An aspartate sits on a helix of the Hpt domain-containing protein from a Myxococcales bacterium, offering its carboxylate to any nearby hydrogen-bond donor. It belongs to the site chosen here for a nanobody. Every structure and binding effect described below was computed, and none was measured.

The target: MYRQNPAIMRLRAAYWASLPRKLDSIEVHCLAARSTAESLIQAVREVGQVKGTAGTIGFPDVAEVMSRLEAALIAYSTGERSWTEIEEALATARITVTSPRSKRRS

The starting nanobody, numbered sequentially rather than by an antibody scheme: QVQLVETGGGLVQPGGSLRLSCTASGFTIIGRPATWYRQAPGKQRELVAVIGSTSDMTNYTDSVRGRFTISRDNTKNMVYLQMNSLKPEDTAVYYCNVFRLSSWGQGTQVTVSS

That aspartate, Asp24, shares its helix with the charged Glu27 and the hydrophobic Val28 and Leu31. The nanobody's CDR2 lay along this stretch, CDR1 reached it through Pro33, and CDR3 extended to a second target helix around Ala91. A script chose the substitutions, making each mutant from the running best.

Binding-wise, the Val50→Ala mutant was predicted to be severely impaired. Val50, in CDR2, had packed against the target's Val28 and Leu31, and with alanine there the nanobody found no reliable pose. Removing two methyl groups probably left a gap in this hydrophobic contact, so valine stayed.

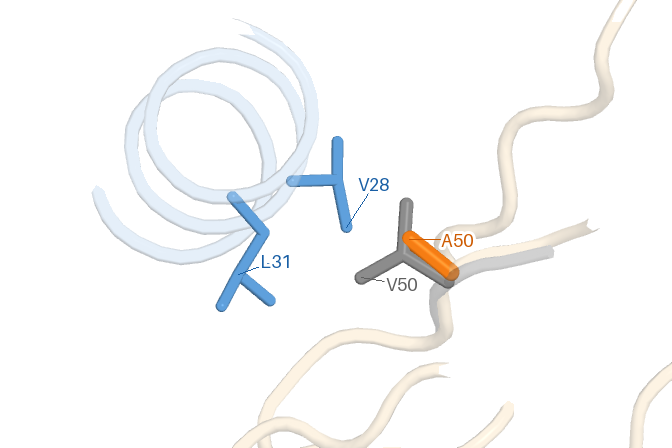
Val50→Ala beside target Val28 and Leu31, with the old side chain gray, the new one orange and the target's residues blue. These views use one predicted model apiece and draw its polar contacts as dashes; the description keeps to bonds found in a majority of the models.

With Ile51→Leu/Gly52→Tyr applied, predicted binding went down sharply. Both original CDR2 residues had only grazed the target, Ile51 at Val28 and Gly52 at Asp24, Glu27 and Val28. The mutant had no convincing placement. A tyrosine ring may not fit where glycine lay so near the helix, though the leucine could also have contributed.

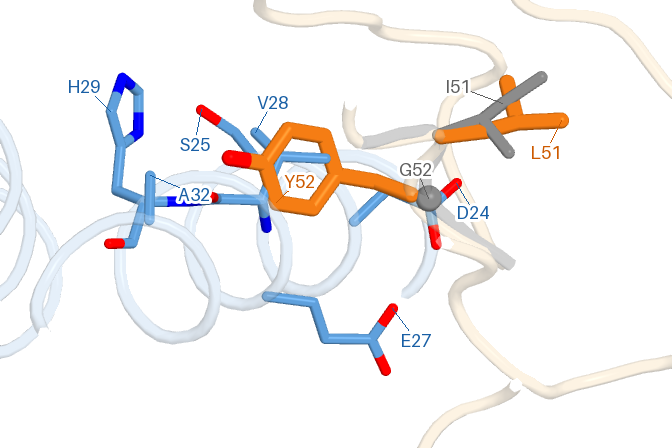
Ile51→Leu/Gly52→Tyr laid onto the earlier pose, near target Asp24, Glu27 and Val28.

The complex with the Ser55→Thr mutant was predicted to be tighter than the running best. Ser55, in CDR2, had made no lasting target contact. Threonine packed against the target's Asp24 and hydrogen-bonded to it through both backbone and side chain, although the nanobody's Met57 lost touch with target Arg21. Threonine's branched shape may have steadied the loop around the carboxylate. This became the running best.

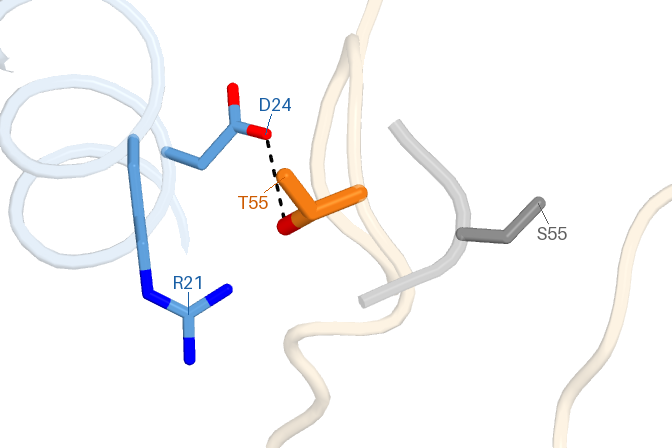
Ser55→Thr with target Arg21 and Asp24.

Ser53→Asp/Asn59→Met was far worse in predicted binding. In CDR2, Ser53 had hydrogen-bonded to the target's Asp24 and Glu27, while Asn59 had packed on Val28 and Ala32 and bonded to Ser39. No dependable pose remained. Aspartate would bring a negative charge toward two others, and methionine lacks asparagine's polar amide, so either could be responsible.

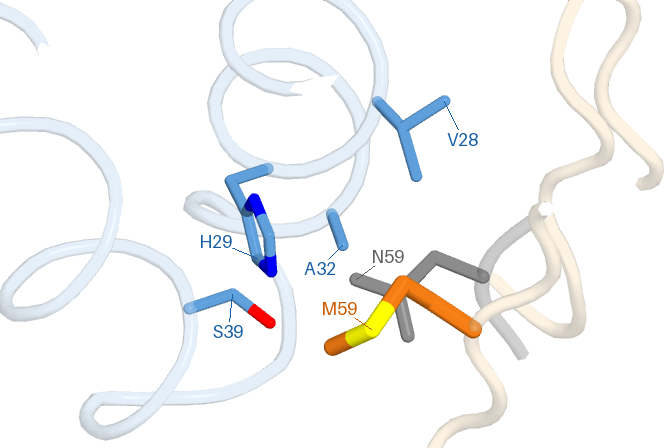
Asn59→Met with target Val28, Ala32 and Ser39.

Applying Ile51→Trp/Gly52→Leu made predicted binding fall steeply. Two residues that had merely brushed the target around Val28 became bulkier, and the complex could no longer be modelled with confidence. As with the earlier pair at these positions, crowding against the helix was a plausible cause.

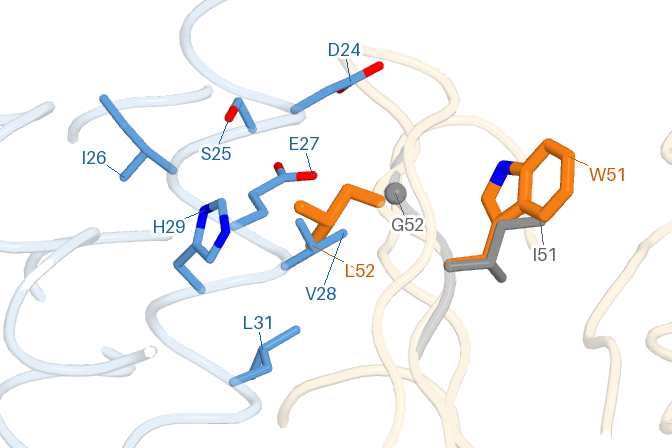
Ile51→Trp/Gly52→Leu laid onto the earlier pose, near target Asp24, Glu27 and Val28.

The Pro33→Phe/Met57→Thr mutant was expected to bind much less tightly than the running best. Pro33 had rested on the target's Glu27 and Leu31, and Met57 had stretched over Asp24, Ser25 and Val28. Enlarging one and shortening the other left no settled pose, and this mutant alone could not show which mattered.

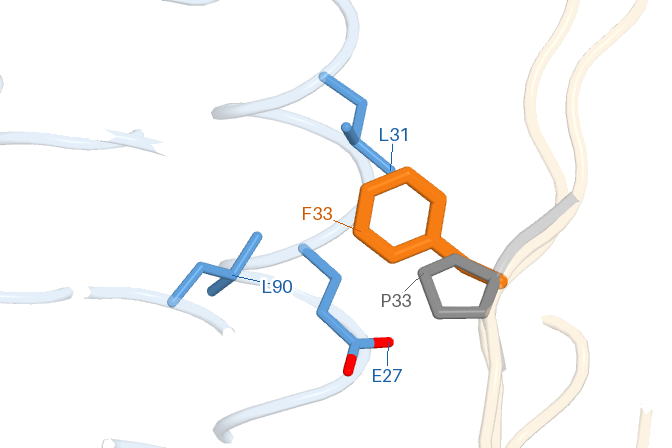
Pro33→Phe laid onto the earlier pose, near target Glu27, Leu31 and Leu90.

Predicted binding was impaired in the Thr55→Asn mutant. Asparagine still packed on the target's Asp24 and made a side-chain hydrogen bond to it. However, the backbone bond from position 55 disappeared, as did the one from the nanobody's Ser53 to target Glu27. This suggested that threonine helped shape the loop as well as supplying a polar group, and it was retained.

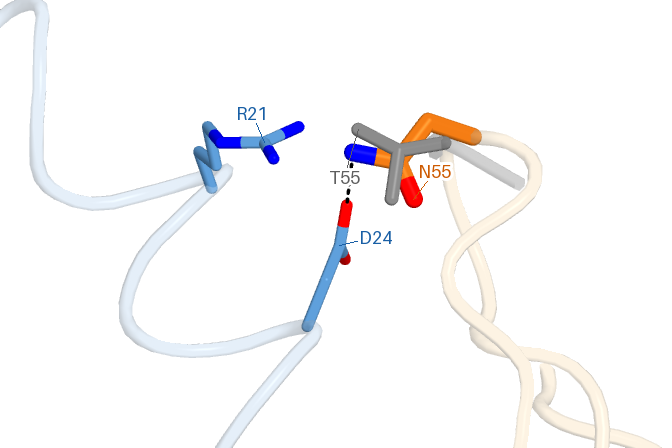
Thr55→Asn with target Arg21 and Asp24.

With Ser53→Thr/Thr54→Ile, computed binding went down. Position 53 gave up its hydrogen bonds to the target's Glu27 and bonded instead to Asp24 and Arg94. Ile54 kept the backbone bond to Asp24 and packed on it and target Pro20, but had no hydroxyl to repeat threonine's side-chain bond. The nanobody's Thr55 and Met57 also stopped packing on Asp24. The new contacts apparently did not repay these losses.

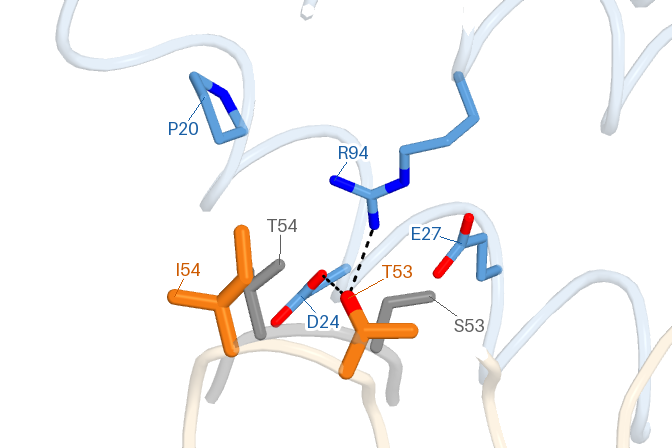
Ser53→Thr/Thr54→Ile with target Pro20, Asp24, Glu27 and Arg94.

The Gly52→Ala/Met57→Ile mutant was modelled as binding more tightly than the running best. Alanine packed against the target's Asp24, which glycine had only skimmed. Isoleucine kept methionine's contacts with target Asp24, Ser25 and Val28 and added Arg21. A single methyl group could fill a small space, and a stiffer hydrophobic side chain could sit more steadily on the helix. Their shares of the gain were unknown, and both were carried forward.

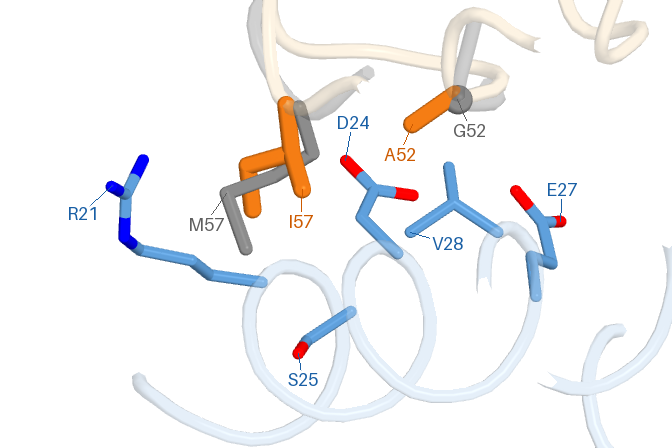
Gly52→Ala/Met57→Ile with target Arg21, Asp24, Ser25 and Val28.

For Ile57→Tyr/Thr58→Ala, predicted binding was weaker. Tyrosine touched the target's Ser25 and Val28 but missed Arg21 and Asp24, and the nanobody's Thr55 lost its backbone bond to Asp24. Position 58 only brushed Val28, before and after. The flat ring may have followed the helix less well than isoleucine, though an effect of alanine on CDR2 could not be excluded.

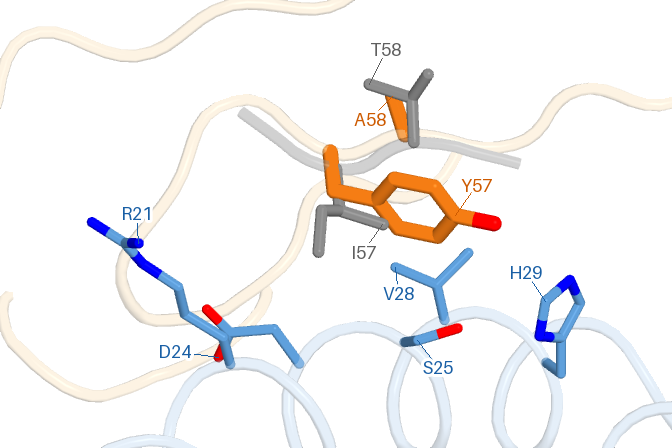
Ile57→Tyr/Thr58→Ala with target Arg21, Asp24, Ser25 and Val28.

When Phe99→Tyr/Arg100→Gln was introduced, predicted binding dropped a long way. In CDR3, Phe99 had bridged two target helices by packing on Leu31, Glu87 and Leu90. Tyrosine gained a hydrogen bond to the backbone of Glu87 but lost Leu90, and glutamine did not keep Arg100's contact with target Ala91. One new polar bond seemed a poor exchange for that packing.

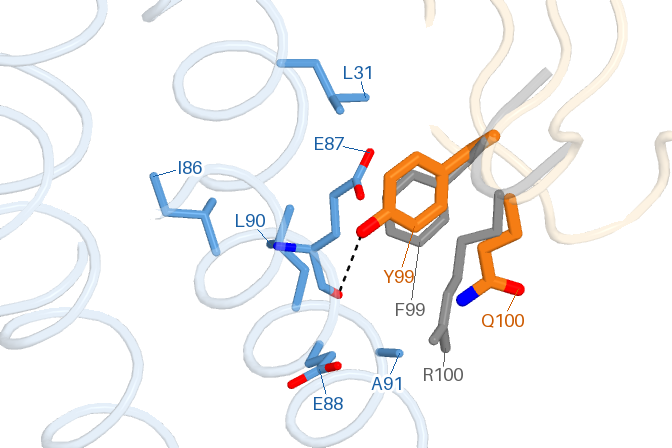
Phe99→Tyr/Arg100→Gln with target Leu31, Glu87, Leu90 and Ala91.

The complex with the Pro33→Phe mutant was computed to be far weaker than the running best. Proline's compact ring had sat against the target's Glu27 and Leu31, whereas phenylalanine yielded no trustworthy pose. Here the substitution was enough by itself, probably because the aromatic ring was too large for this spot in CDR1.

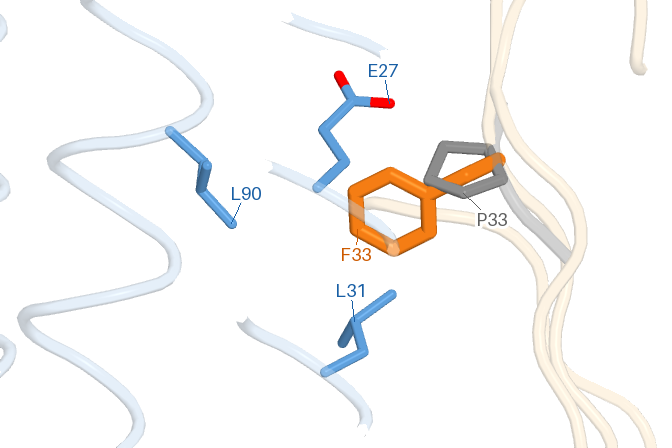
Pro33→Phe with target Glu27, Leu31 and Leu90.

Binding of the Ser53→Tyr/Ile57→Thr mutant was predicted to be greatly impaired. Ser53 had held the target's Glu27 through backbone and side chain, and Ile57 had covered Arg21, Asp24, Ser25 and Val28. The mutant had no clear placement. Tyrosine carries its hydroxyl much farther out than serine, and threonine offers less hydrophobic surface than isoleucine, so both were suspects.

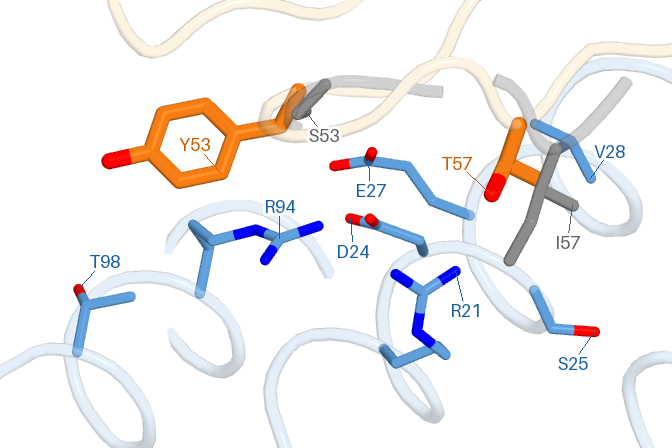
Ser53→Tyr/Ile57→Thr with target Arg21, Asp24, Glu27 and Val28.

Pro33→Asp sent predicted binding far down. Proline's contacts with the target's Glu27 and Leu31 gave way to an uncertain pose. Aspartate is small, so charge was a likelier problem than bulk: its carboxylate would face an acidic residue and a hydrophobic one.

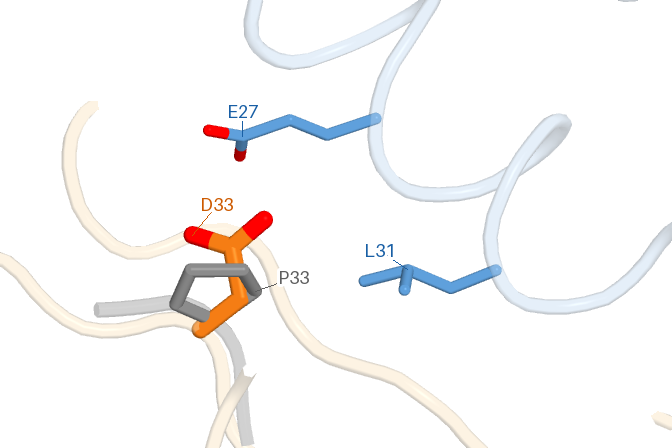
Pro33→Asp laid onto the earlier pose, near target Glu27 and Leu31.

The Ile57→Glu/Asn59→Gln mutant was predicted to hold the target much less tightly than the running best. Of isoleucine's four target partners, glutamate kept only Asp24, which carries the same charge. Glutamine still packed on target Val28, but traded asparagine's hydrogen bonds with Ser39 and the Val28 backbone for one with His29. Lost packing, repulsion and an amide placed one carbon farther out could all have contributed.

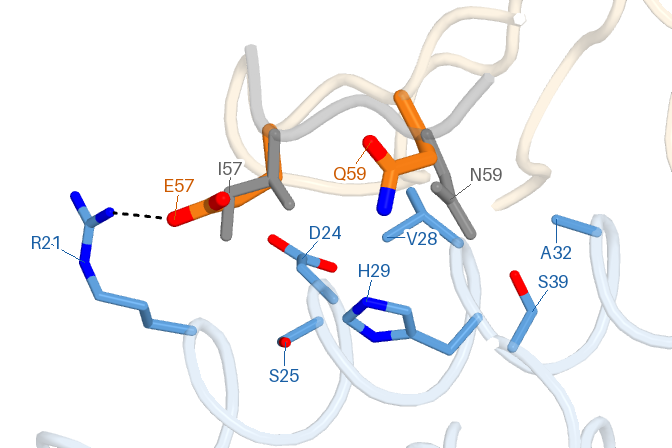
Ile57→Glu/Asn59→Gln with target Asp24, Val28, His29 and Ser39.

Predicted binding was badly impaired for Ala52→Leu/Thr58→Met. Ala52 had packed on the target's Asp24, Thr58 had scarcely met Val28, and the mutant had no credible pose. Every large residue tried at position 52 had now accompanied this result. That pointed to limited room, although each came with a second substitution.

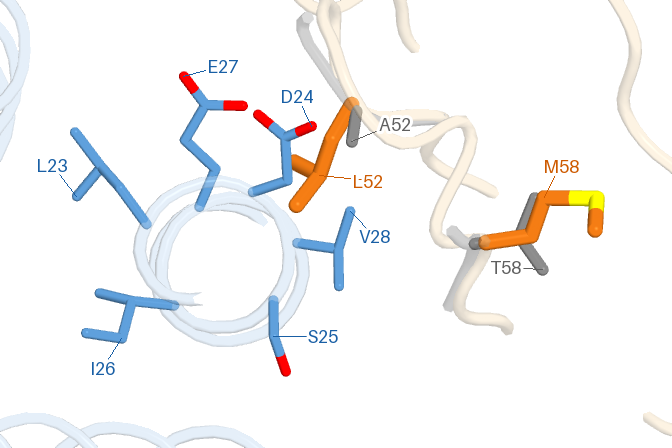
Ala52→Leu/Thr58→Met laid onto the earlier pose, near target Asp24, Glu27 and Val28.

With Ile30→Glu/Pro33→Ala applied, predicted binding went up. Position 30, in CDR1, made no steady target contact as either residue. Ala33 kept proline's contact with the target's Glu27 and lost the one with Leu31, so the contacts did not explain the gain. Alanine at least avoided both bulk and charge, but neither substitution could be credited alone. The pair joined the running best.

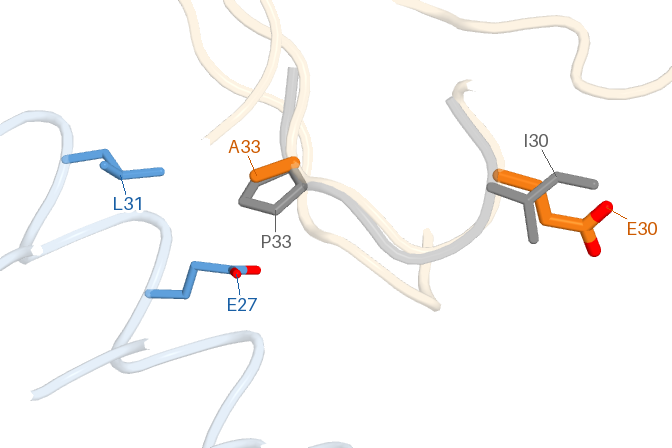
Ile30→Glu/Pro33→Ala with target Glu27 and Leu31.

The complex with the Ser53→Tyr/Thr54→Asn mutant was expected to be far looser than the running best. Ser53 had bonded to the target's Glu27 and Thr54 to Asp24, each through backbone and side chain. No reliable pose survived their replacement. Both new residues can donate hydrogen bonds, so size and geometry were probably the difficulty.

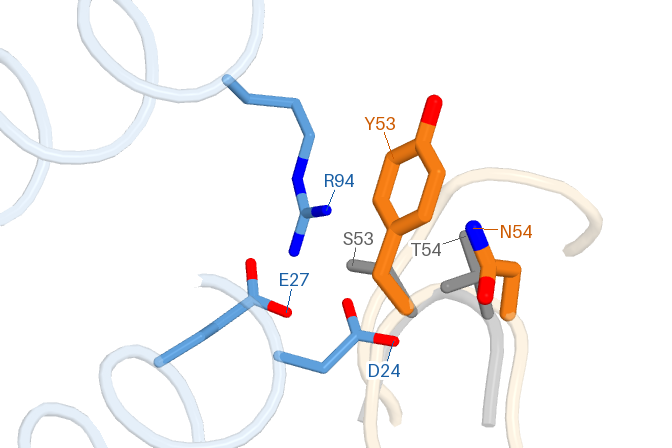
Ser53→Tyr/Thr54→Asn with target Asp24, Glu27 and Arg94.

The best design overall carried Ile30→Glu/Pro33→Ala/Gly52→Ala/Ser55→Thr/Met57→Ile. It was predicted to bind far better than the starting nanobody, with a confidently modelled interface.

Its sequence: QVQLVETGGGLVQPGGSLRLSCTASGFTIEGRAATWYRQAPGKQRELVAVIASTTDITNYTDSVRGRFTISRDNTKNMVYLQMNSLKPEDTAVYYCNVFRLSSWGQGTQVTVSS

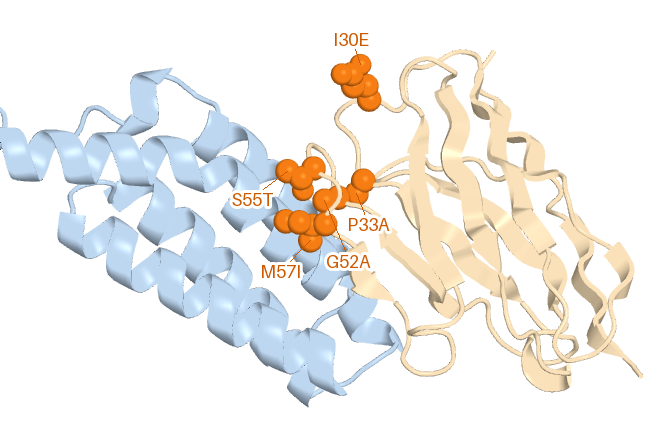
The whole final complex, with the target pale blue, the nanobody pale orange and the side chains that differ from the start as orange spheres.

For this target, the predictions favored a CDR2 that met the acidic pair with small hydroxyl side chains and backbone hydrogen bonds: Ser53 for the target's Glu27, and Thr54 and Thr55 for its Asp24. Around them, they favored closely fitted nonpolar residues, with Ala52 against Asp24, Ile57 along the helix from Arg21 to Val28, and Val50 over Val28 and Leu31. The nanobody's Asn59 supplied a short amide for target Ser39 and the Val28 backbone, and its framework Leu47 rested on target Ala32. In CDR1, position 33 did best small and uncharged, while in CDR3 Phe99 and Arg100 covered the second target helix around Leu90 and Ala91. One possible weakness went untested, the nanobody's Asp62 lying near the like-charged target Glu38.

The predictions argued against shrinking Val50, putting an aromatic ring or a negative charge at position 33, and replacing Thr55 with asparagine. With less certainty, because the substitutions came in pairs, they also disfavored bulk at positions 52 and 53, acidic side chains facing the target's Asp24 and Glu27, and giving up hydrophobic packing at positions 57 and 99 for polar groups.